Side-chain substitutions in an antibody against an Hpt domain-containing protein

An arginine on one of the target's helices lay where both chains of the starting antibody Fv converged, touching aromatic rings and hydrogen bonding to backbone. The target was an Hpt domain-containing protein from Phycisphaerales. All structures and binding effects described here were computed, and none was measured.

Target sequence: MSACAIVRGQRGERAMSKQNVNGEPIHSLFADDPEMHELISYFVQELPDRARTVAELWRERNLEDLQRMAHQLKGACGGYGFTPVGVAAERLEDSLKSEADIDAIGEQVTQLIDLCRRVAA

Starting antibody: VH: EVQLVESGGGLVQPGGSLRLSCAASGFSIRYFAMHWVRQAPGKGLEWVGALENSGDTEYNSNLKSRFTISRDTSKNTVYLQMNSLRAEDTAVYYCARNPGMMPFGPFYYWGQGTLVTVSS VL: DIQMTQSPSSLSASVGDRVTITCRASESISKYLSWYQQKPGKAPKLLIYNANKLQSGVPSRFSGSGSGTDFTLTISSLQPEDFATYYCKQDLFVATTFGQGTKVEIK

Folding the sequences together gives this model.
């Protein structure tokens, strides 16, 4: 899908503004599927706890487990229609695999956590 | 309601192969990770592996080369292909599912298991 | 791989006793630990998830505590139907691990 849930009600030219940074919810691409409603609700309730785990792994500089968590969040978030979160997780995983600069990894961790906290059913 | 039913167990000789099935109902397996867990007689639970909705697989490192997990979404069924079987593979094999869409977390749903006996 | 070590391997207790089972992870798993009960010939049954959350339908005499590497399952007043084997499992990753089990026998 060309538009992500973050900009769902504002199609057209993608603004580089602070959209979705301070509270705009992120909805699943599958939000309108009645069979998915309860599953998405469960996913949304659990994702902020996993964001907390990401923060803990980063604080401890446990990069190996951070990479594993990023990989698993990429699959889960992308596959269930939370594309912006999946993309952020993929970026973090790729940076960890390539041993990117630690400051870049830290920024990507912060972005992933912020997006995880804004998912909504 | 969610149900998982394993089948395909039985007696097989060492070196043989067997394919187990886990038929799911009450949900579509295309959206969930599916796990296999085994238990040798009188022993503890041992995770065998998982197939995630993405198509990714993970396996217990001790079993990786001999066991393969696959699925047929049109039949709503997950499979465990076991090759080069050994006596220590004798076990009840369960399939299990997480409560939600996360491929990690607790196993709430379990089948009743199917017995595989590897013996000459 | 994350190793899960349960203690004790078995125990005997009387109806009404407080029973405590411990589980130690080889590295921090945060709160991501579940406990299962298994009776002979049956599939395991989820009791507790996220270390301390009681699964629906599980009697309130069961409780869990801990975080990081050290976790405890407690049965506050053992009942005859609690005679079973109990397992912990780390829930941090898809590639998961069970503890070796603790058999609870009634004296």
């Amino acid at each position: 899908m060309s538009a992500c849930a973050i900009v769902r009600g504002q199609r057209g030219e993608r603004a580089m503004s602070k959209q979705n940074v301070n509270g705009e919810p992120i909805h699943s691409l599958f939000a309108d599927d009645p069979e998915m409603h309860e599953l998405i609700s469960y996913f949304v309730q659990e994702l902020p706890d996993r964001a907390r785990t990401v923060a803990e792994l980063w604080r401890e500089r446990n990069l190996e487990d951070l990479q594993r968590m990023a990989h698993q969040l990429k699959g889960a978030c992308g596959g269930y229609g939370f594309t912006p979160v999946g993309v952020a997780a993929e970026r973090l995983e790729d940076s960890l695999k390539s041993e990117a600069d630690i400051d870049a990894i830290g920024e990507q961790v912060t972005q992933l956590i912020d997006l995880c906290r804004r998912v909504a059913a | 309601e969610v149900q998982l039913v394993e089948s395909g167990g039985g007696l097989v000789q060492p070196g043989g192969s067997l394919r187990l099935s886990c038929a799911a109902s009450g949900f579509s397996i295309r959206y969930f990770a599916m796990h296999w867990v085994r238990q040798a007689p009188g022993k503890g639970l041992e995770w065998v592996g998982a197939l995630e909705n993405s198509g990714d697989t993970e396996y217990n490192s001790n079993l990786k080369s001999r066991f393969t997990i696959s699925r047929d979404t049109s039949k709503n069924t997950v499979y465990l292909q076991m090759n080069s079987l050994r006596a220590e593979d004798t076990a009840v094999y369960y399939c299990a599912r997480n409560p939600g869409m996360m491929p990690f977390g607790p196993f709430y749903y379990w089948g009743q298991g199917t017995l595989v006996t590897v013996s000459s | 791989d994350i190793q899960m070590t349960q203690s004790p391997s078995s125990l005997s207790a009387s109806v009404g006793d407080r029973v405590t089972i411990t589980c130690r992870a080889s590295e921090s798993i945060s709160k991501y630990l579940s406990w299962y009960q298994q009776k002979p010939g049956k599939a395991p049954k989820l009791l507790i998830y996220n270390a301390n959350k009681l699964q629906s339908g599980v009697p309130s005499r069961f409780s869990g505590s801990g975080s990081g590497t050290d976790f405890t399952l407690t049965i506050s007043s053992l009942q005859p139907e609690d005679f079973a084997t109990y397992y912990c499992k780390q829930d941090l990753f898809v590639a998961t691990t069970f503890g070796q089990g603790t058999k609870v026998e009634i004296k």

Residues are numbered sequentially along each chain, without an antibody numbering scheme. Each trial was compared with the parent, the best design up to that point.

Trial 1 made light-chain A95I, where alanine grazed target R68. Predicted affinity was essentially unchanged, and the parent stayed. Isoleucine only brushed target Q72, suggesting that this position was too peripheral for extra bulk to matter.

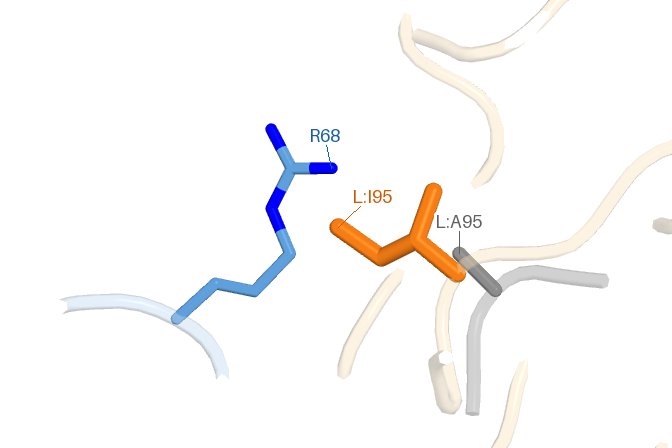
Light-chain A95I is shown with target R68, with the old side chain gray, the new one orange and target residues blue. Here and below, any dashes link polar atoms that lie close in one sampled model; the text goes by what most predictions agree on, which may be fewer bonds.

Trial 2 made light-chain Y32F. The tyrosine packed against target R50 and T53 and hydrogen bonded to T53 and the D49 backbone. The substitution was predicted to stabilize the complex and was carried forward. Phenylalanine rested on target D49 and R50, while backbone hydrogen bonds appeared from heavy-chain M102 to target Y80 and from light-chain L92 to target Q72. Removing the hydroxyl may have let neighboring loops settle more favorably.

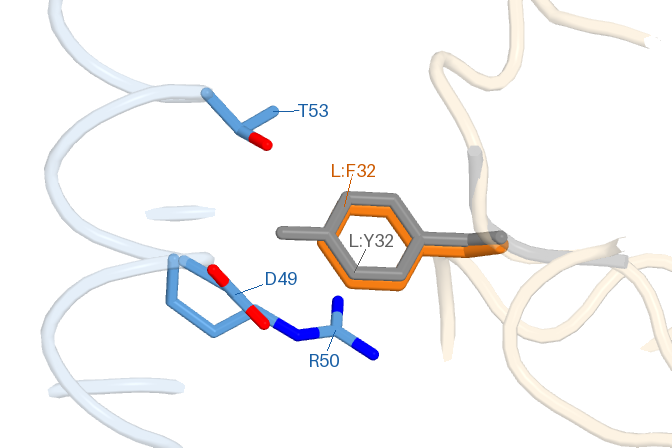
Light-chain Y32F is shown with target D49, R50 and T53.

Trial 3 tried light-chain F32Q, replacing the ring on target D49 and R50. The variant was a comparable predicted binder and did not displace the parent. Glutamine hydrogen bonded to target R50 and T53, and light-chain S30 to target T53 and E56, but heavy-chain M102 lost its backbone bond. Polar gains apparently balanced the losses.

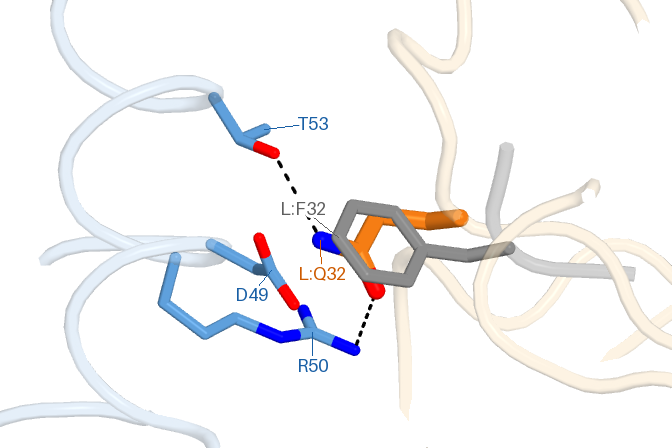
Light-chain F32Q is shown with target D49, R50 and T53.

Trial 4 introduced light-chain F93M, where the ring spanned target D65, R68, M69 and Q72. Predicted affinity fell sharply. Methionine reached only D65 and R68, and light-chain L92 lost its backbone bond to target Q72. A flexible hydrophobic chain seemed a poor replacement for a broad, flat ring.

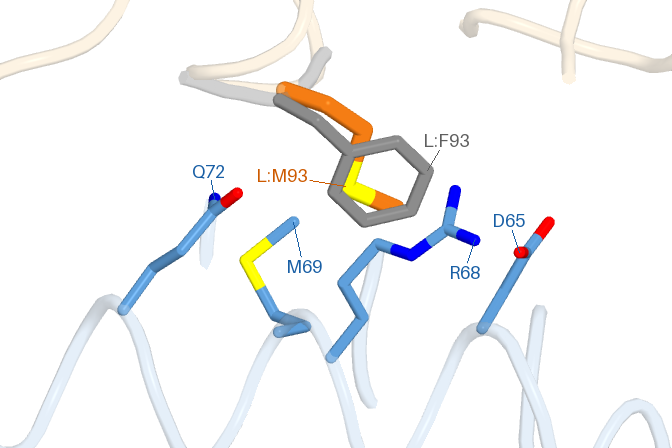
Light-chain F93M is shown with target D65, R68, M69 and Q72.

Trial 5 combined heavy-chain D56E + P99Q with light-chain F93Y. D56 grazed target H71, P99 packed against target Y42, and F93 covered the patch just described. The result was a predicted loss. E56 of the heavy chain gained a hydrogen bond to target H71, but glutamine scarcely reached Y42, tyrosine left D65, and the light-chain L92 bond to target Q72 disappeared. Lost packing may have outweighed the new bond, though no substitution could be blamed individually.

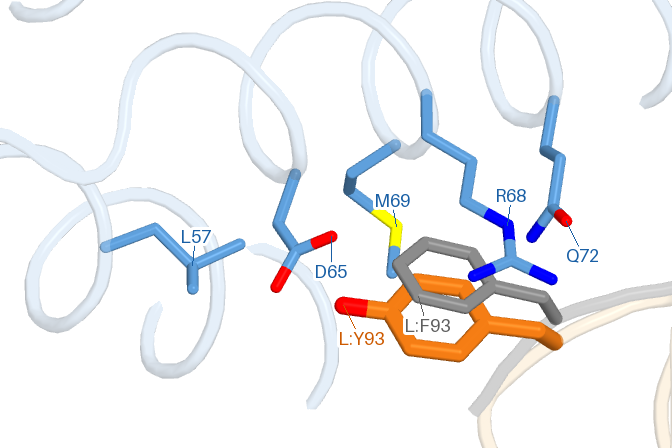
Light-chain F93Y is shown with target L57, D65, R68, M69 and Q72.

Trial 6 made heavy-chain F104Y at a ring lying against target R50 and Q72. Predicted affinity rose, and this variant became the parent. Tyrosine kept those contacts and reached target A76, while heavy-chain M102 traded its backbone bond for packing on target Y42 and Y80. The hydroxyl had no evident hydrogen-bond partner, so fuller packing was the likelier explanation.

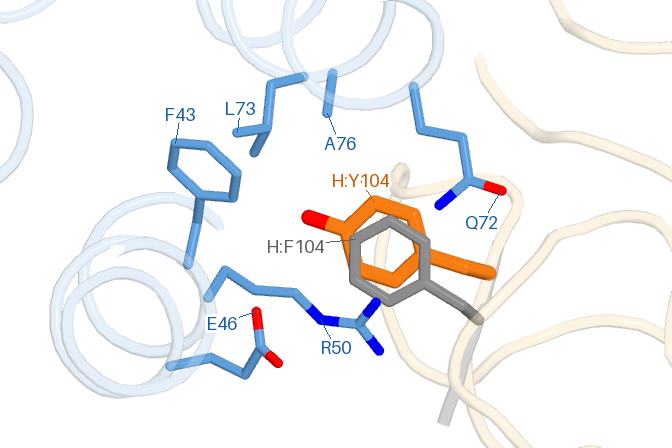
Heavy-chain F104Y is shown with target F43, E46, R50, Q72, L73 and A76.

Trial 7 joined heavy-chain E52D + N53F with light-chain L92I. E52 grazed target H71, N53 had no steady contact in this parent, and L92 bonded through its backbone to target R50 and Q72. The combination gave a predicted gain and was carried forward whole. D52 made no lasting contact, F53 settled on target G79, and I92 kept the backbone bonds while packing against target M69. Heavy-chain Y31 also engaged target E35 and M36, although heavy-chain M102 left target Y42, F43 and E46. Glycine exposes a flat stretch of helix that can suit a ring, but the credit could not be divided.

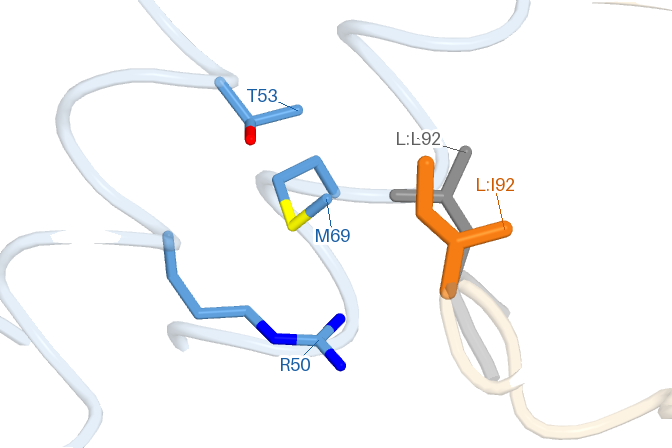
Light-chain L92I is shown with target R50, T53 and M69.

Trial 8 tested light-chain I92R, replacing the residue that held target R50, M69 and Q72. It was predicted to destabilize the complex severely. Arginine formed salt bridges with target E56 and E60, but the antibody shifted, the backbone bonds were lost, and heavy-chain Y31 left target E35. The new charge pairs apparently came at the expense of the wider fit.

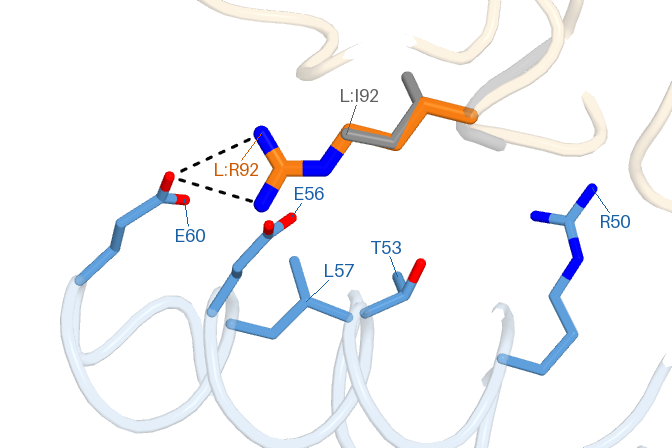
Light-chain I92R is shown with target R50, T53, E56, L57 and E60, with the old binder laid onto the new pose.

Trial 9 made heavy-chain F53L at the ring covering target G79. A large predicted loss followed. Leucine still touched G79, and contacts elsewhere were both gained and lost, leaving the size of the effect unexplained. A branched side chain may lie less snugly over glycine than a flat one.

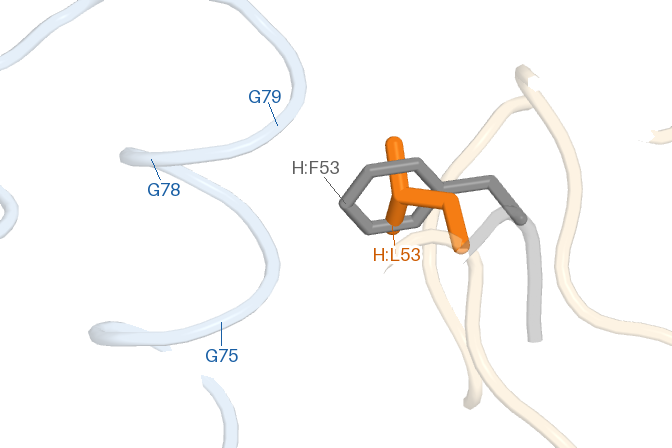
Heavy-chain F53L is shown with target G75, G78 and G79.

Trial 10 combined heavy-chain F32S with light-chain S30L + F93M. The heavy-chain ring touched target L39, S30 hydrogen bonded to target T53, and F93 packed against target D65, R68 and M69. This was a far poorer predicted binder. No reliable pose emerged, so new contacts could not be read. F93M had been costly alone, and the other substitutions may have added to the damage.

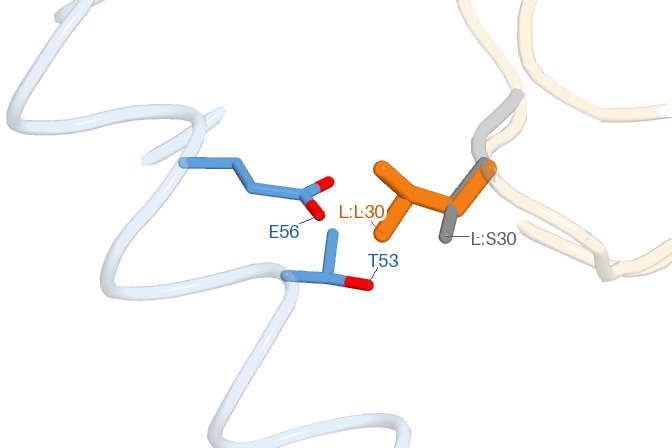
Light-chain S30L is shown with target T53 and E56, with the variant laid onto the earlier design's pose.

Trial 11 placed light-chain F93K on the same patch of target D65, R68 and M69. Predicted affinity dropped steeply, and the binding mode became uncertain. Lysine could in principle pair with D65, but it lacked the ring's surface and might have been repelled by R68.

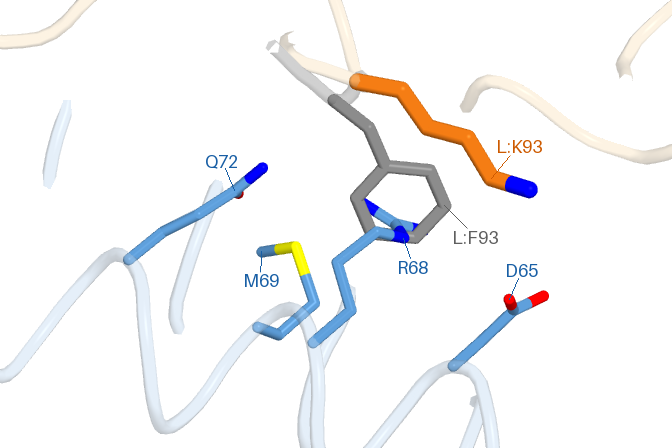
Light-chain F93K is shown with target D65, R68, M69 and Q72.

Trial 12 combined heavy-chain P99W with light-chain K31R + I92N. P99 touched target Y42, K31 formed a salt bridge with target D49, and I92 packed against target M69 alongside its backbone bonds. Together they were predicted to destabilize the complex greatly. Tryptophan kept Y42, and arginine kept the salt bridge but lay near positively charged target R52. Asparagine added a hydrogen bond to target R50 while abandoning M69. Repulsion, lost packing or the loss of proline's rigidity could each have contributed.

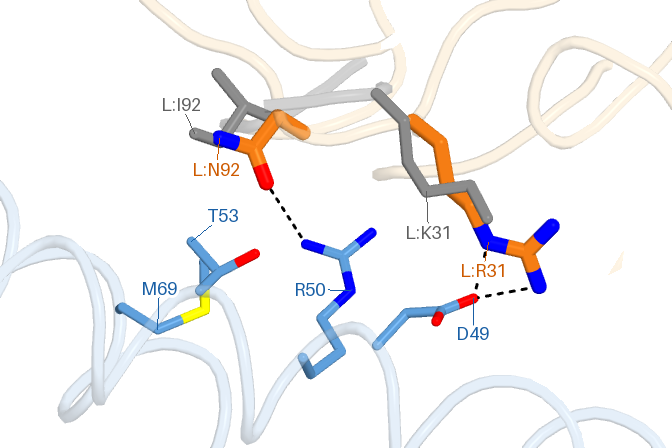
Light-chain I92N + K31R are shown with target D49, R50, T53 and M69.

Trial 13 tried light-chain F93E, again replacing the ring on target D65, R68 and M69. The predicted loss was large, and the antibody could not be placed with confidence. With both charges faring badly, this patch seemed to need ring packing more than an ionic partner.

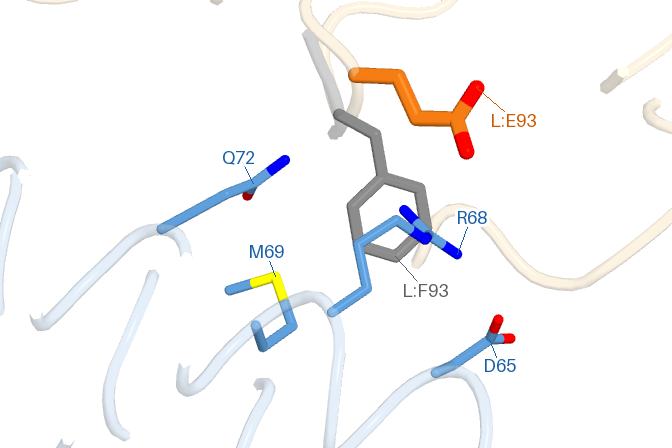
Light-chain F93E is shown with target D65, R68, M69 and Q72.

Trial 14 made heavy-chain Y104A, removing the ring beside target R50 and Q72. Predicted affinity fell. Alanine offered only a backbone hydrogen bond to R50, while heavy-chain M102 moved onto target R50 and Q72. That rearrangement probably replaced only part of the aromatic packing.

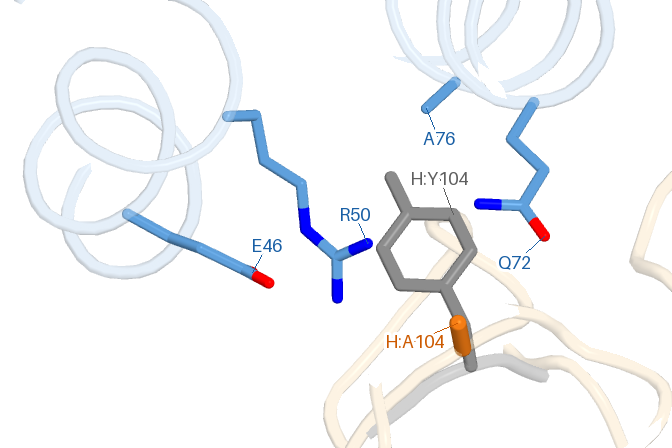
Heavy-chain Y104A is shown with target E46, R50, Q72 and A76.

Trial 15 joined heavy-chain M101P + M102D with light-chain K31S. M101 packed against target M36, L39, G79 and Y80, with a backbone bond to Y80. M102 covered target G75 and A76, and K31 paired with target D49. The variant was a much poorer predicted binder. Proline retained only packing on G79 and Y80, aspartate touched only A76, and serine lost the salt bridge. Reduced hydrophobic coverage and the missing charge pair were plausible causes that could not be separated.

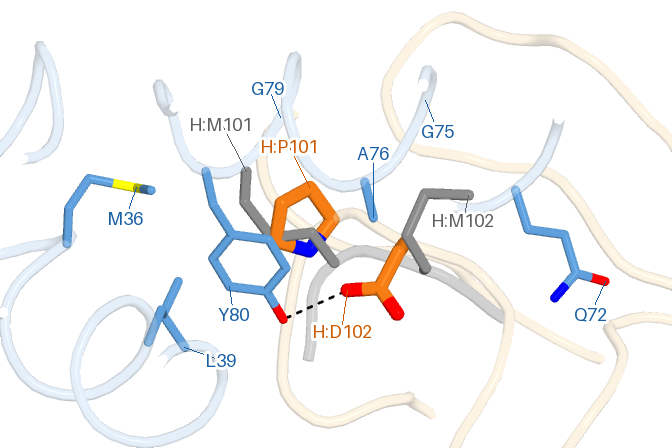
Heavy-chain M101P + M102D are shown with target M36, L39, Q72, G75, A76, G79 and Y80.

Trial 16 made light-chain S30N + D91Y + F93I. S30 bonded to target T53, the D91 backbone bonded to target R50, and F93 covered target D65, R68 and M69. Predicted affinity fell far below the parent's. Asparagine bonded to target E56 instead, tyrosine merely skimmed R50, and isoleucine touched only R68. Light-chain I92 and V94 lost their backbone bonds to target Q72, suggesting that the whole loop had loosened.

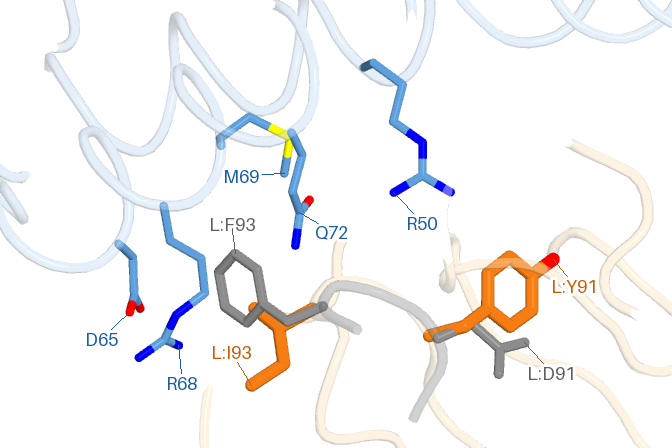
Light-chain F93I + D91Y are shown with target R50, D65, R68, M69 and Q72.

The best design overall came from trial 7 and carried heavy-chain E52D + N53F + F104Y with light-chain Y32F + L92I. It was a far better predicted binder than the starting antibody, with a confidently modelled interface.

Final antibody: VH: EVQLVESGGGLVQPGGSLRLSCAASGFSIRYFAMHWVRQAPGKGLEWVGALDFSGDTEYNSNLKSRFTISRDTSKNTVYLQMNSLRAEDTAVYYCARNPGMMPYGPFYYWGQGTLVTVSS VL: DIQMTQSPSSLSASVGDRVTITCRASESISKFLSWYQQKPGKAPKLLIYNANKLQSGVPSRFSGSGSGTDFTLTISSLQPEDFATYYCKQDIFVATTFGQGTKVEIK

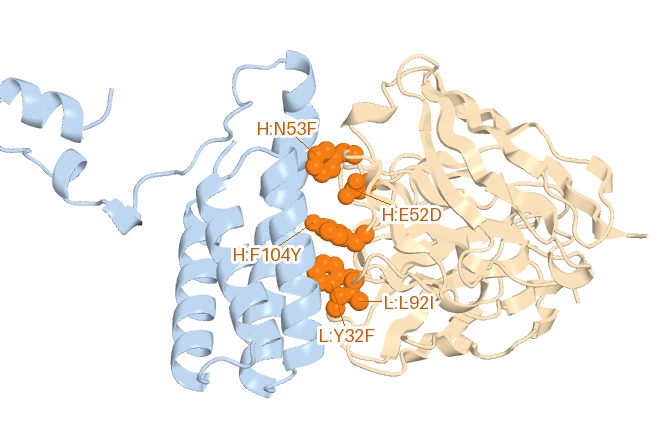
The final complex is shown with the target pale blue, the binder pale orange and side chains differing from the start as orange spheres.

Against this target, the predictions favor aromatic packing supported by backbone hydrogen bonds. Target R50 was best flanked by tyrosine at heavy-chain 104 and phenylalanine at light-chain 32, where glutamine did about as well. Phenylalanine was preferred at light-chain 93, over target D65, R68 and M69, and at heavy-chain 53, over target G79. Isoleucine at light-chain 92 suited target M69 while preserving that loop's backbone bonds to target R50 and Q72.

The predictions also support keeping the heavy-chain methionines at 101 and 102 on the surface from target M36 and L39 to G75, A76 and Y80, along with heavy-chain P99 and light-chain K31, though these were changed only in combinations. They disfavor charged or aliphatic replacements at light-chain 93, shrinking heavy-chain 53 or 104, and adding salt bridges or hydrogen bonds at the cost of established packing.